Tuning a minibinder against an acyl carrier protein

The target, an acyl carrier protein from Actinomycetota: MADQFAPHRYVSSALAFVAPGVDPDDLDTDLGLTTGDLQYLAASISLASGIEISDRDALGLRTVRAIEEYLARHHR

The starting binder, 89 residues long: SEEEAMDKFDEWLAKAKEVFEKAGQPPIAVMTQIFRLITEARKKKVSVDEVIAQGRKIFQENSGLSEEAINEILAAMRAKVEALFALDQ

Computed backbone of the complex, before any changes:
């Protein structure tokens, strides 16, 4: 039985708390978040996933797809 | 398991949201600090009591919440931190 890596769930749950008006299924639209909101989102996802997202990296993760690809790259 | 960890994360966020609706929303920077505190404490195996003490200081110094609201948030935080740390055993 495989433990499935579920990056979309981490992002969806964090977005529901951080930015509840954002559609997590819209993978490619810029999230429209301020620097502070991006760092907040990244901290929430880091707690959920156990995958650390630095404040610097968080500023470049502006779409759901970018975040999920980041998580996939750093998941072992 | 990752699924168990995620279920507990969802429960923590739902409870925090309930508390904030009653007590007032803390600044975003405060909640970012709280998330980082828990993440680092889990990695460094800091005790739950110490996590709660540091969280209390963060809320007291930065949030504008009453002591009653802070106690309510920290009680919910303690329960979830304990559950998360138990998964690391």
């Amino acid at each position: 039985m495989a433990d499935q890596f579920a990056p979309h769930r981490y992002v969806s749950s964090a977005l529901a708390f951080v930015a509840p008006g954002v559609d997590p299924d819209d993978l490619d639209t810029d999230l429209g978040l301020t620097t502070g909101d991006l760092q907040y989102l990244a901290a929430s996802i880091s707690l959920a996933s156990g995958i650390e997202i630095s404040d610097r990296d968080a500023l470049g993760l502006r779409t759901v797809r970018a975040i999920e690809e980041y998580l996939a790259r750093h998941h072992r | 398991s990752e699924e168990e960890a995620m279920d507990k994360f969802d429960e923590w966020l739902a409870k925090a949201k309930e508390v904030f609706e009653k007590a007032g929303q803390p600044p975003i920077a405060v909640m970012t600090q709280i998330f980082r505190l828990i993440t680092e404490a889990r990695k460094k195996k800091v005790s739950v009591d110490e996590v709660i003490a540091q969280g209390r200081k963060i809320f007291q110094e930065n949030s504008g919440l009453s002591e009653e609201a802070i106690n309510e948030i920290l009680a919910a935080m303690r329960a979830k931190v304990e559950a998360l740390f138990a998964l690391d055993q």

The site is mostly helical. It offers the aromatic target residues Y10, F17 and Y40 and a stretch formed by A43, S44, L47 and A48, with charges at R9, E52 and D55. The binder meets it mainly with its first two helices. All structures and changes in binding described here come from computation, and none has been confirmed by experiment. Each step alters the working design, the highest-ranked sequence at that point.

What happens with L13->A and I34->V, when binder L13 in helix 1 rests against target F17 and I34 in helix 2 makes no lasting target contact? The modelled interface improves, and both replacements enter the working design. A13 still meets target F17, while V34 stays out of contact. Binder W12 now reaches target F17, binder F9 reaches target A14, and binder Q25 hydrogen-bonds to target Y40. A smaller residue at 13 may let the surfaces settle closer, though V34 could contribute indirectly.

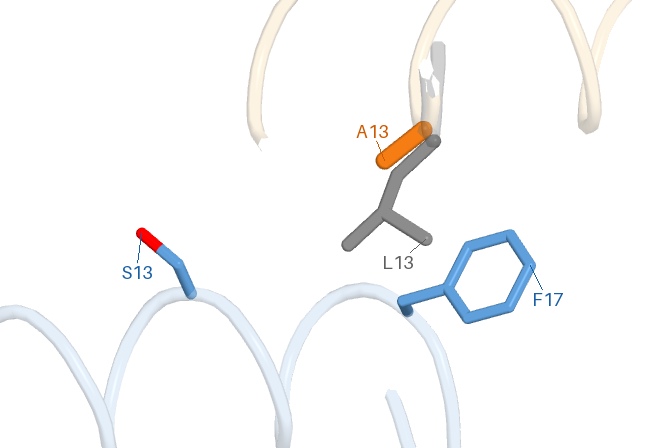
Binder L13->A beside target S13 and F17, with the old side chain in gray, the new one in orange and target residues in blue. Dashes in these pictures mark polar contacts in a single prediction; only those that persist from model to model count as bonds in the text.

Binder K17 touches target F17 and hydrogen-bonds to the backbone of target A16, while binder F35 in helix 2 lies against target F17, Y40, A43, S44 and L47. How do K17->L and F35->Y fare? The pair is predicted to weaken binding and is dropped. L17 keeps the ring contact but cannot make the hydrogen bond. Y35 hydrogen-bonds to target Y40 but leaves F17. The pose shifts, and binder M6 and D7 lose target R9, which may outweigh the new bonding.

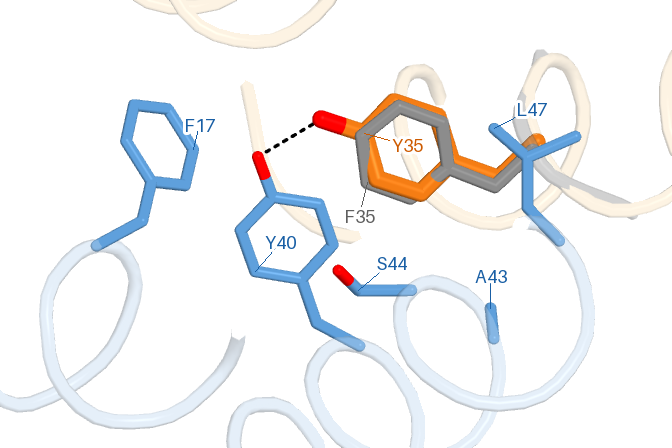
Binder F35->Y with target F17, Y40, A43, S44 and L47.

What follows from K43->T and K80->R? Binder K43 forms a salt bridge with target E52, and K80 in helix 4 touches target L47 and A48 and hydrogen-bonds to their backbone. Predicted binding is weaker, so the working design stands. T43 has no stable partner, and R80 only grazes target A48. Losing the polar contacts of both lysines is a plausible cause.

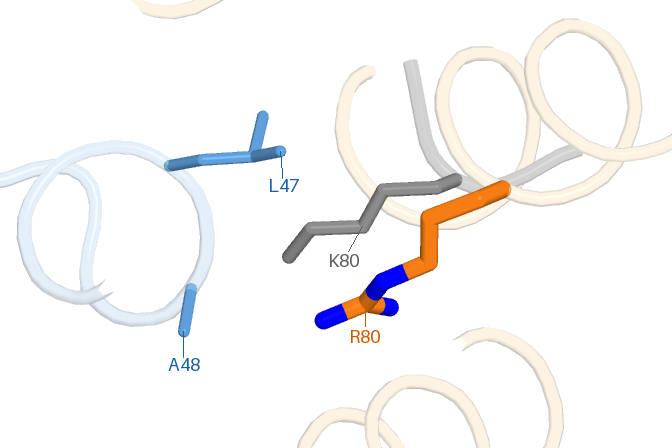
Binder K80->R near target L47 and A48.

Binder F9 in helix 1 touches target S13, A14, L47 and A48, and K80 still bonds to the target backbone at L47 and A48. What do F9->L and K80->H do? The modelled interface improves greatly, and both are carried forward. The new residues actually touch less: L9 meets target A48, and H80 just brushes target L47. Elsewhere, binder P27 and I28 gain target F17 as binder W12 and A16 lose it, and binder T32 gains target Q39. The benefit may lie in this reseating of helix 2, but it cannot be assigned to either replacement alone.

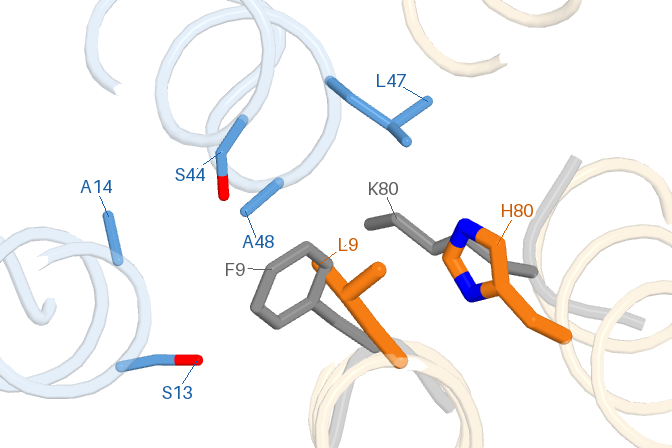
Binder F9->L and K80->H with target S13, A14, S44, L47 and A48.

How does the design respond to M6->E and T39->M, given that binder M6 nestles against target R9, Y10 and A48 and binder T39 skims target L47? The combination is predicted to be very damaging and is discarded. No reliable binding arrangement emerges. Glutamate might pair with target R9, but it is probably a poor substitute for methionine against a ring and a methyl group. The part played by M39 is unknown.

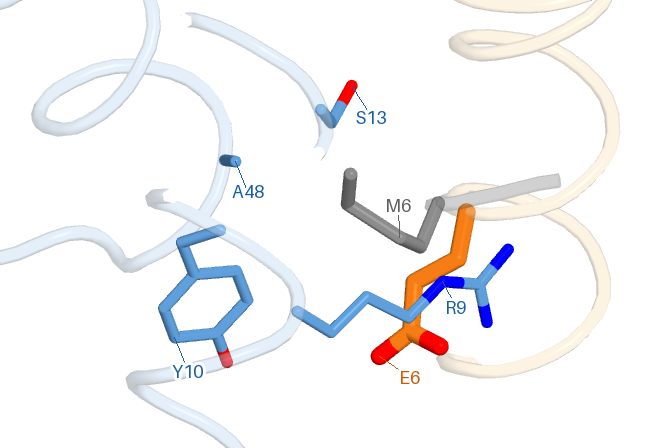
Binder M6->E, laid onto the earlier design's pose, with target R9, Y10, S13 and A48.

Binder L9 touches target A48, and F35 now covers target Y40, A43, S44 and L47. What is the effect of L9->K with F35->Y? Predicted binding is far weaker, and neither stays. The complex cannot be modelled with confidence. Both replacements add polar groups to largely nonpolar contacts, where shedding water may be costly. Y35 has now appeared in two losing pairs, which casts suspicion on it without isolating it.

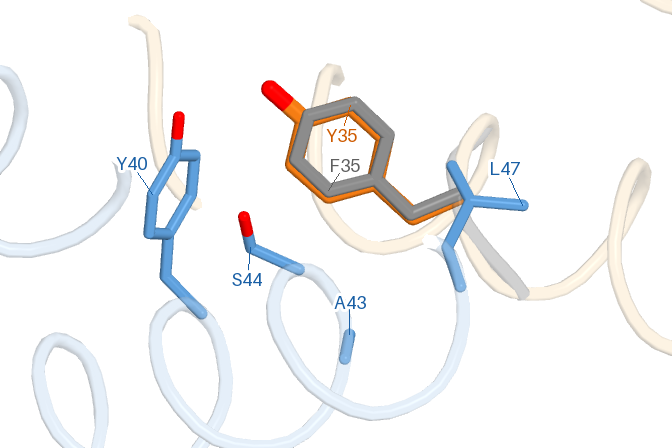
Binder F35->Y, laid onto the earlier design's pose, with target Y40, A43, S44 and L47.

What about M31->L and K43->L, where binder M31 leans on target Y40 and K43 pairs with target E52? The modelled interface deteriorates sharply, and the pair is rejected. The binder's placement becomes uncertain. Leucine at 43 cannot form the salt bridge, and at 31 its branched shape may follow the tyrosine ring less well than flexible methionine does.

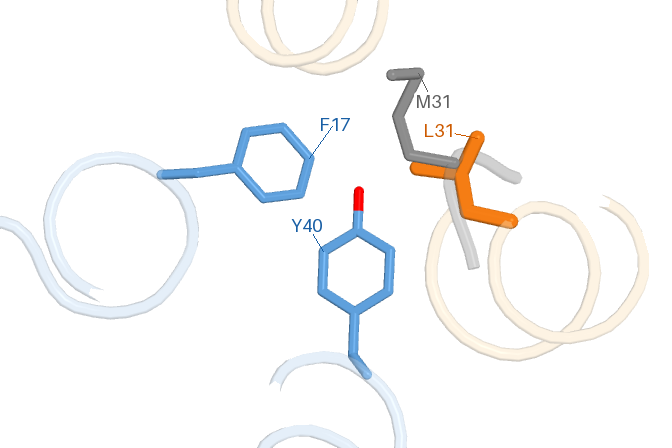
Binder M31->L with target F17 and Y40.

Binder A13 sits against target F17, and H80 lightly touches target L47. What comes of restoring the starting residues with A13->L and H80->K? This is predicted to impair binding severely, so A13 and H80 remain. L13 still meets target F17, but K80 does not recover its backbone bonds. Binder P27 and I28 lose target F17, and T32 loses target Q39. Those contacts arrived in the fourth step, so L9 evidently cannot secure them alone, and the bulkier L13 may hold helix 2 away.

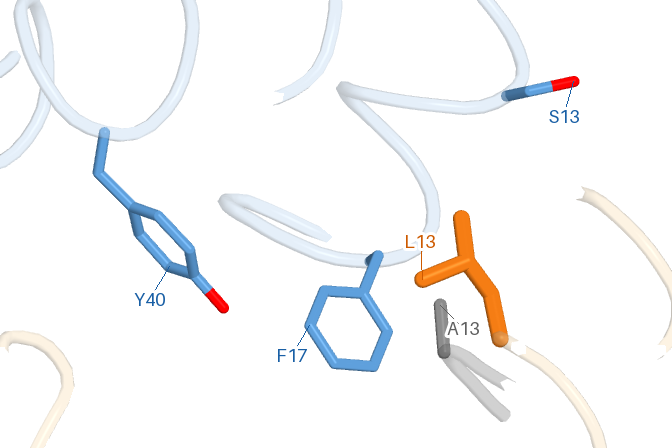
Binder A13->L with target S13, F17 and Y40.

How do L9->V and I38->Y perform, with binder L9 against target A48 and I38 against target L47? Predicted binding is much weaker, and both are set aside. V9 loses target A48 and only skims target S13, while Y38 keeps L47. Binder R42 and L84 gain contacts at target L47, but M6 loses target A48, and P27 and I28 lose target F17. Valine may be too short and is less suited to a helix, or the tyrosine may push the binder out of position.

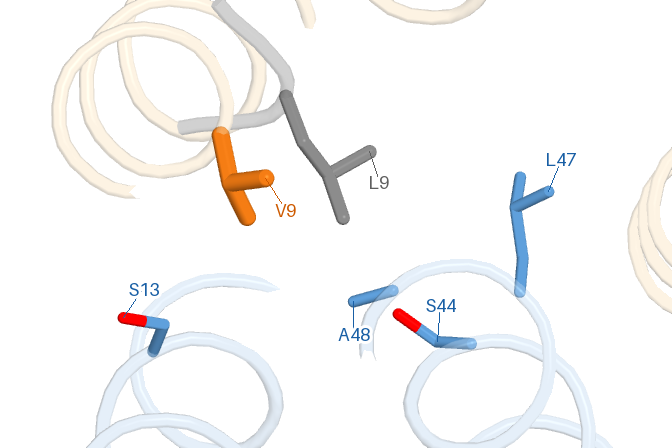
Binder L9->V with target S13, S44, L47 and A48.

From those same contacts with target A48 and L47, where do binder L9->K and I38->M lead? They are predicted to weaken binding greatly and are not kept. K9 trades target A48 for a hydrogen bond to target S44, M38 retains target L47, and binder T32 loses target Q39. One hydrogen bond probably does not repay burying a charge, a reading consistent with the earlier K9 variant.

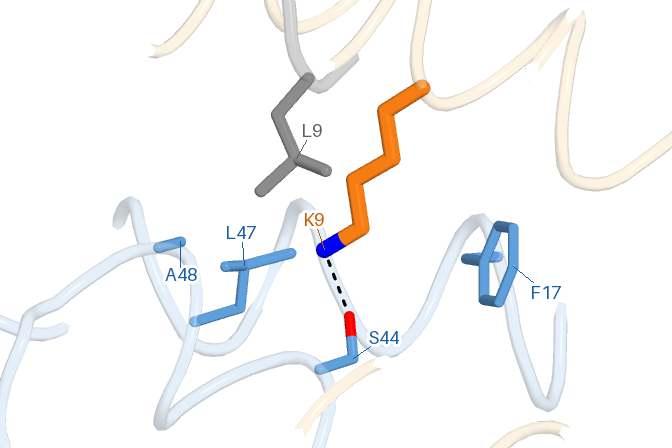
Binder L9->K with target F17, S44, L47 and A48.

Binder A13 contacts target F17, and F35 spans target Y40, A43, S44 and L47. What results from A13->G and F35->L? The pair is predicted to be tolerated, with no clear gain, so the working design is unchanged. G13 hardly reaches target F17, but binder M31 now does. L35 keeps target Y40, A43 and S44, while binder L84 picks up L47. Neighbours seem to compensate for the smaller residues, and position 35 apparently need not be aromatic.

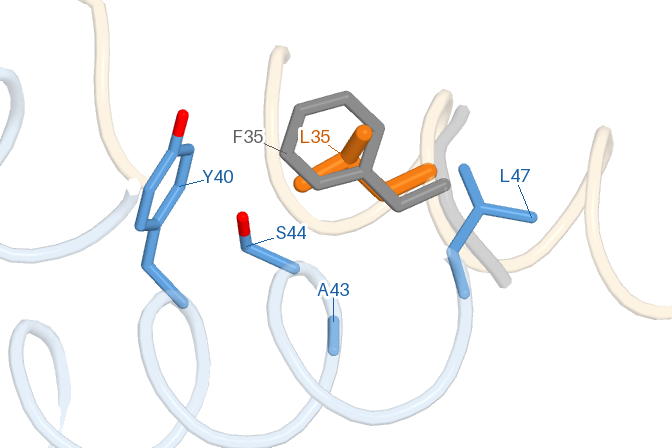
Binder F35->L with target Y40, A43, S44 and L47.

What do A13->E and K43->E bring, in place of the binder's alanine against target F17 and its lysine paired with target E52? The modelled interface deteriorates badly, and the variant is abandoned. E13 keeps target F17 and hydrogen-bonds to target S13, Y40 and S44, while E43 finds no lasting partner. The new bonds may not offset confining a carboxylate, and position 43 now carries the same charge as its former partner.

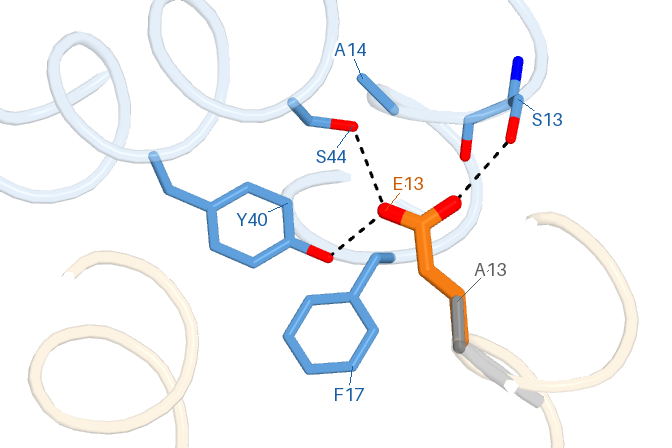
Binder A13->E with target S13, A14, F17, Y40 and S44.

Binder D10 forms a salt bridge with target R9 and a hydrogen bond with target S13, and binder A13 touches target F17. How do D10->N and A13->D turn out? They are predicted to be highly damaging, and both are dropped. N10 keeps the hydrogen bond but loses the salt bridge. D13 bonds to target Y40 and still touches target F17, which binder K17 no longer rests against. The likely costs are the missing charge pair and, again, an acid beside an aromatic ring.

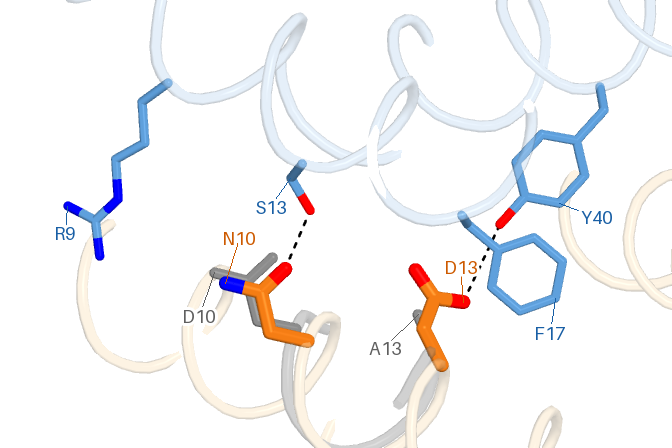
Binder A13->D and D10->N with target R9, S13, F17 and Y40.

What is the result of A13->P and L84->I, with binder A13 against target F17 and L84 at the edge of target L47? The replacements are predicted to impair binding and are not adopted. P13 keeps target F17, and binder I84 and H80 both settle against target L47, but M6 loses target A48. The contacts alone explain little here. Proline lacks the backbone NH that a helix uses, so it may distort helix 1.

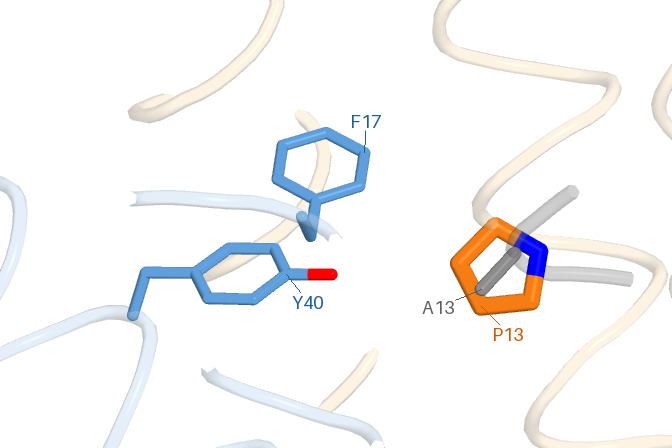
Binder A13->P with target F17 and Y40.

Binder E2 lies against the like-charged target D3, and K43 bridges to target E52. What happens on making E2->D and K43->V? Predicted binding is far weaker, leaving the working design as it is. The prediction yields no dependable complex. Aspartate retains the negative charge near target D3, and valine removes the salt bridge. Every variant lacking K43 has fared worse, which suggests that it matters, although each has carried a second replacement.

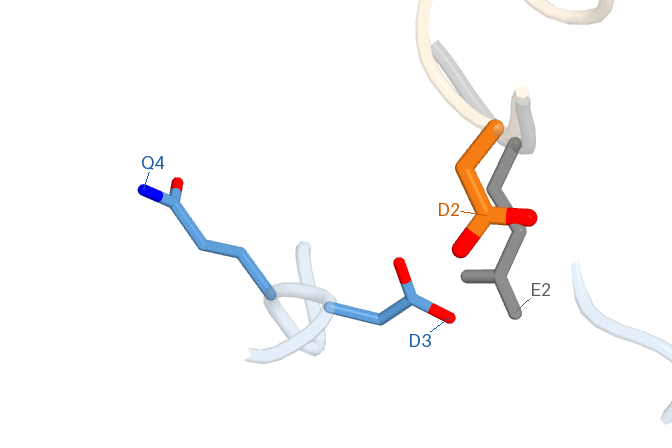
Binder E2->D, laid onto the earlier design's pose, with target D3 and Q4.

How does the binder fare with D7->L and F35->Q, when its D7 pairs with target R9 and its F35 covers target Y40, A43, S44 and L47? The modelled interface deteriorates greatly, and neither is retained. No trustworthy pose is found. Leucine cannot answer the arginine's charge, and glutamine brings a polar amide to a place where nonpolar leucine is tolerated. Either could account for the loss.

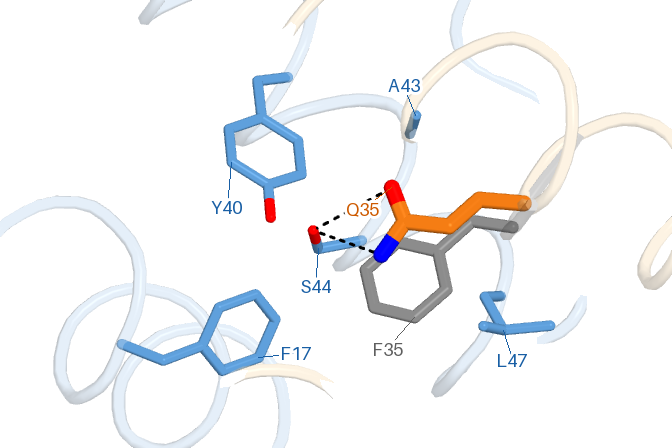
Binder F35->Q with target F17, Y40, A43, S44 and L47.

Binder E2 sits by target D3, and binder K17 both touches target F17 and bonds to the backbone of target A16. What do E2->L and K17->M achieve? They are predicted to weaken binding markedly and are left behind. L2 meets target Q4 and Y10, M17 keeps target F17 without the hydrogen bond, and binder T32 loses target Q39. Relieving the like-charge contact is not enough. As with L17, the missing lysine amine may be the greater cost.

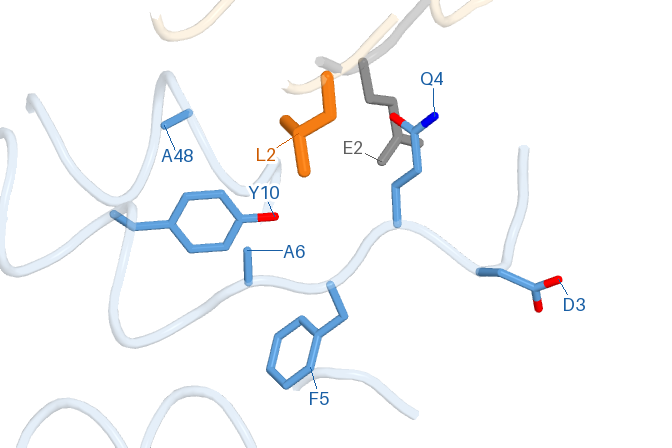
Binder E2->L with target D3, Q4, F5, A6, Y10 and A48.

What comes of E3->R and D7->K, where binder E3 grazes target R9 and D7 forms a salt bridge with it? Predicted binding is much weaker, so both acids stay. The binder has no well-defined position on the target. Two positive charges now stand near the arginine, probably turning attraction into repulsion.

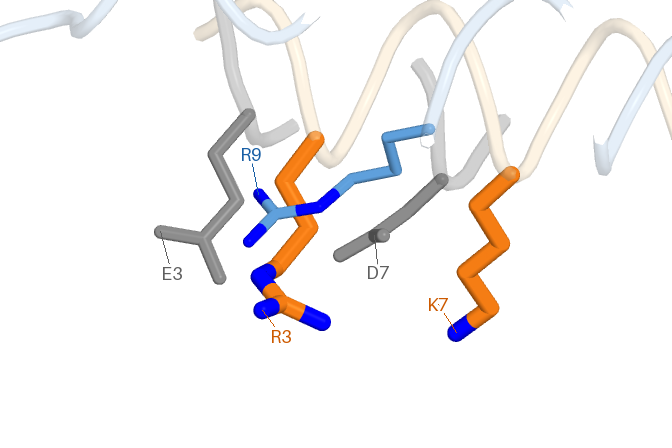
Binder E3->R and D7->K near target R9.

Binder A13 touches target F17, and I38 touches target L47. How do A13->W and I38->Y work out? The pair is predicted to be severely damaging and is rejected. The modelled arrangement is too uncertain to read contacts from. Crowding is a reasonable inference, since both residues grow and the variants with L13 or Y38 also fare poorly.

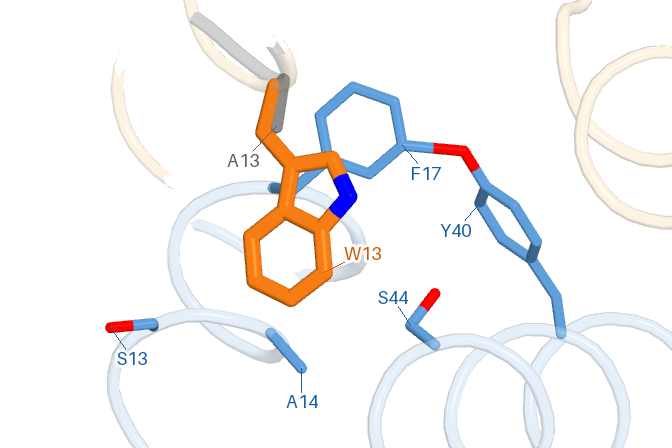
Binder A13->W with target S13, A14, F17, Y40 and S44.

The best design overall is the one from the fourth step, carrying F9->L, L13->A, I34->V and K80->H. Its interface is modelled with confidence, and its predicted binding is far stronger than that of the starting binder.

Its sequence is: SEEEAMDKLDEWAAKAKEVFEKAGQPPIAVMTQVFRLITEARKKKVSVDEVIAQGRKIFQENSGLSEEAINEILAAMRAHVEALFALDQ

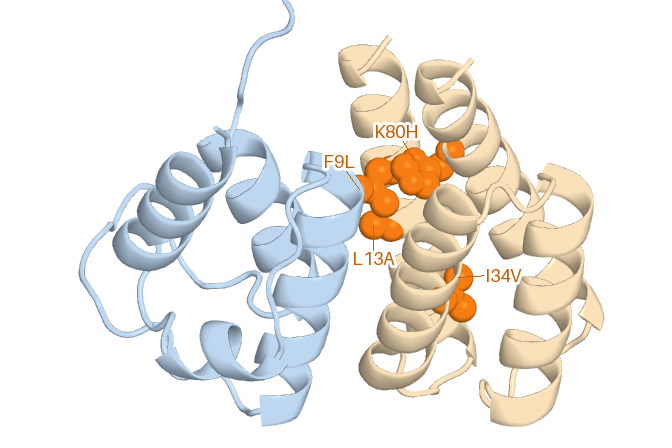
The whole final complex, with the target in pale blue, the binder in pale orange and the side chains that differ from the start as orange spheres.

Because replacements always come in pairs, what this target wants is inferred from patterns across variants. The predictions favor a close, nonpolar centre. Binder position 13 does best as alanine, with glycine tolerated, leaving room for binder P27 and I28 at target F17. Position 9 suits leucine against target A48. Position 35 suits phenylalanine, or perhaps leucine, against target Y40, A43 and S44. Binder M6, M31 and I38 supply nonpolar contacts with target Y10, Y40 and L47 respectively, and histidine at 80 accompanies the best fit.

Around that centre, the predictions favor complementary polar groups: binder D7 and D10 for target R9, binder K43 for target E52, and binder K17 for the backbone of target A16. Binder R36 also pairs with target D55, though no step tests it. The models argue against bulk, acids or proline at binder position 13, lysine or valine at 9, tyrosine or glutamine at 35, tyrosine at 38, and positive charge facing target R9. Extra hydrogen bonds in the centre do not rescue predicted binding in any variant that puts a charge there.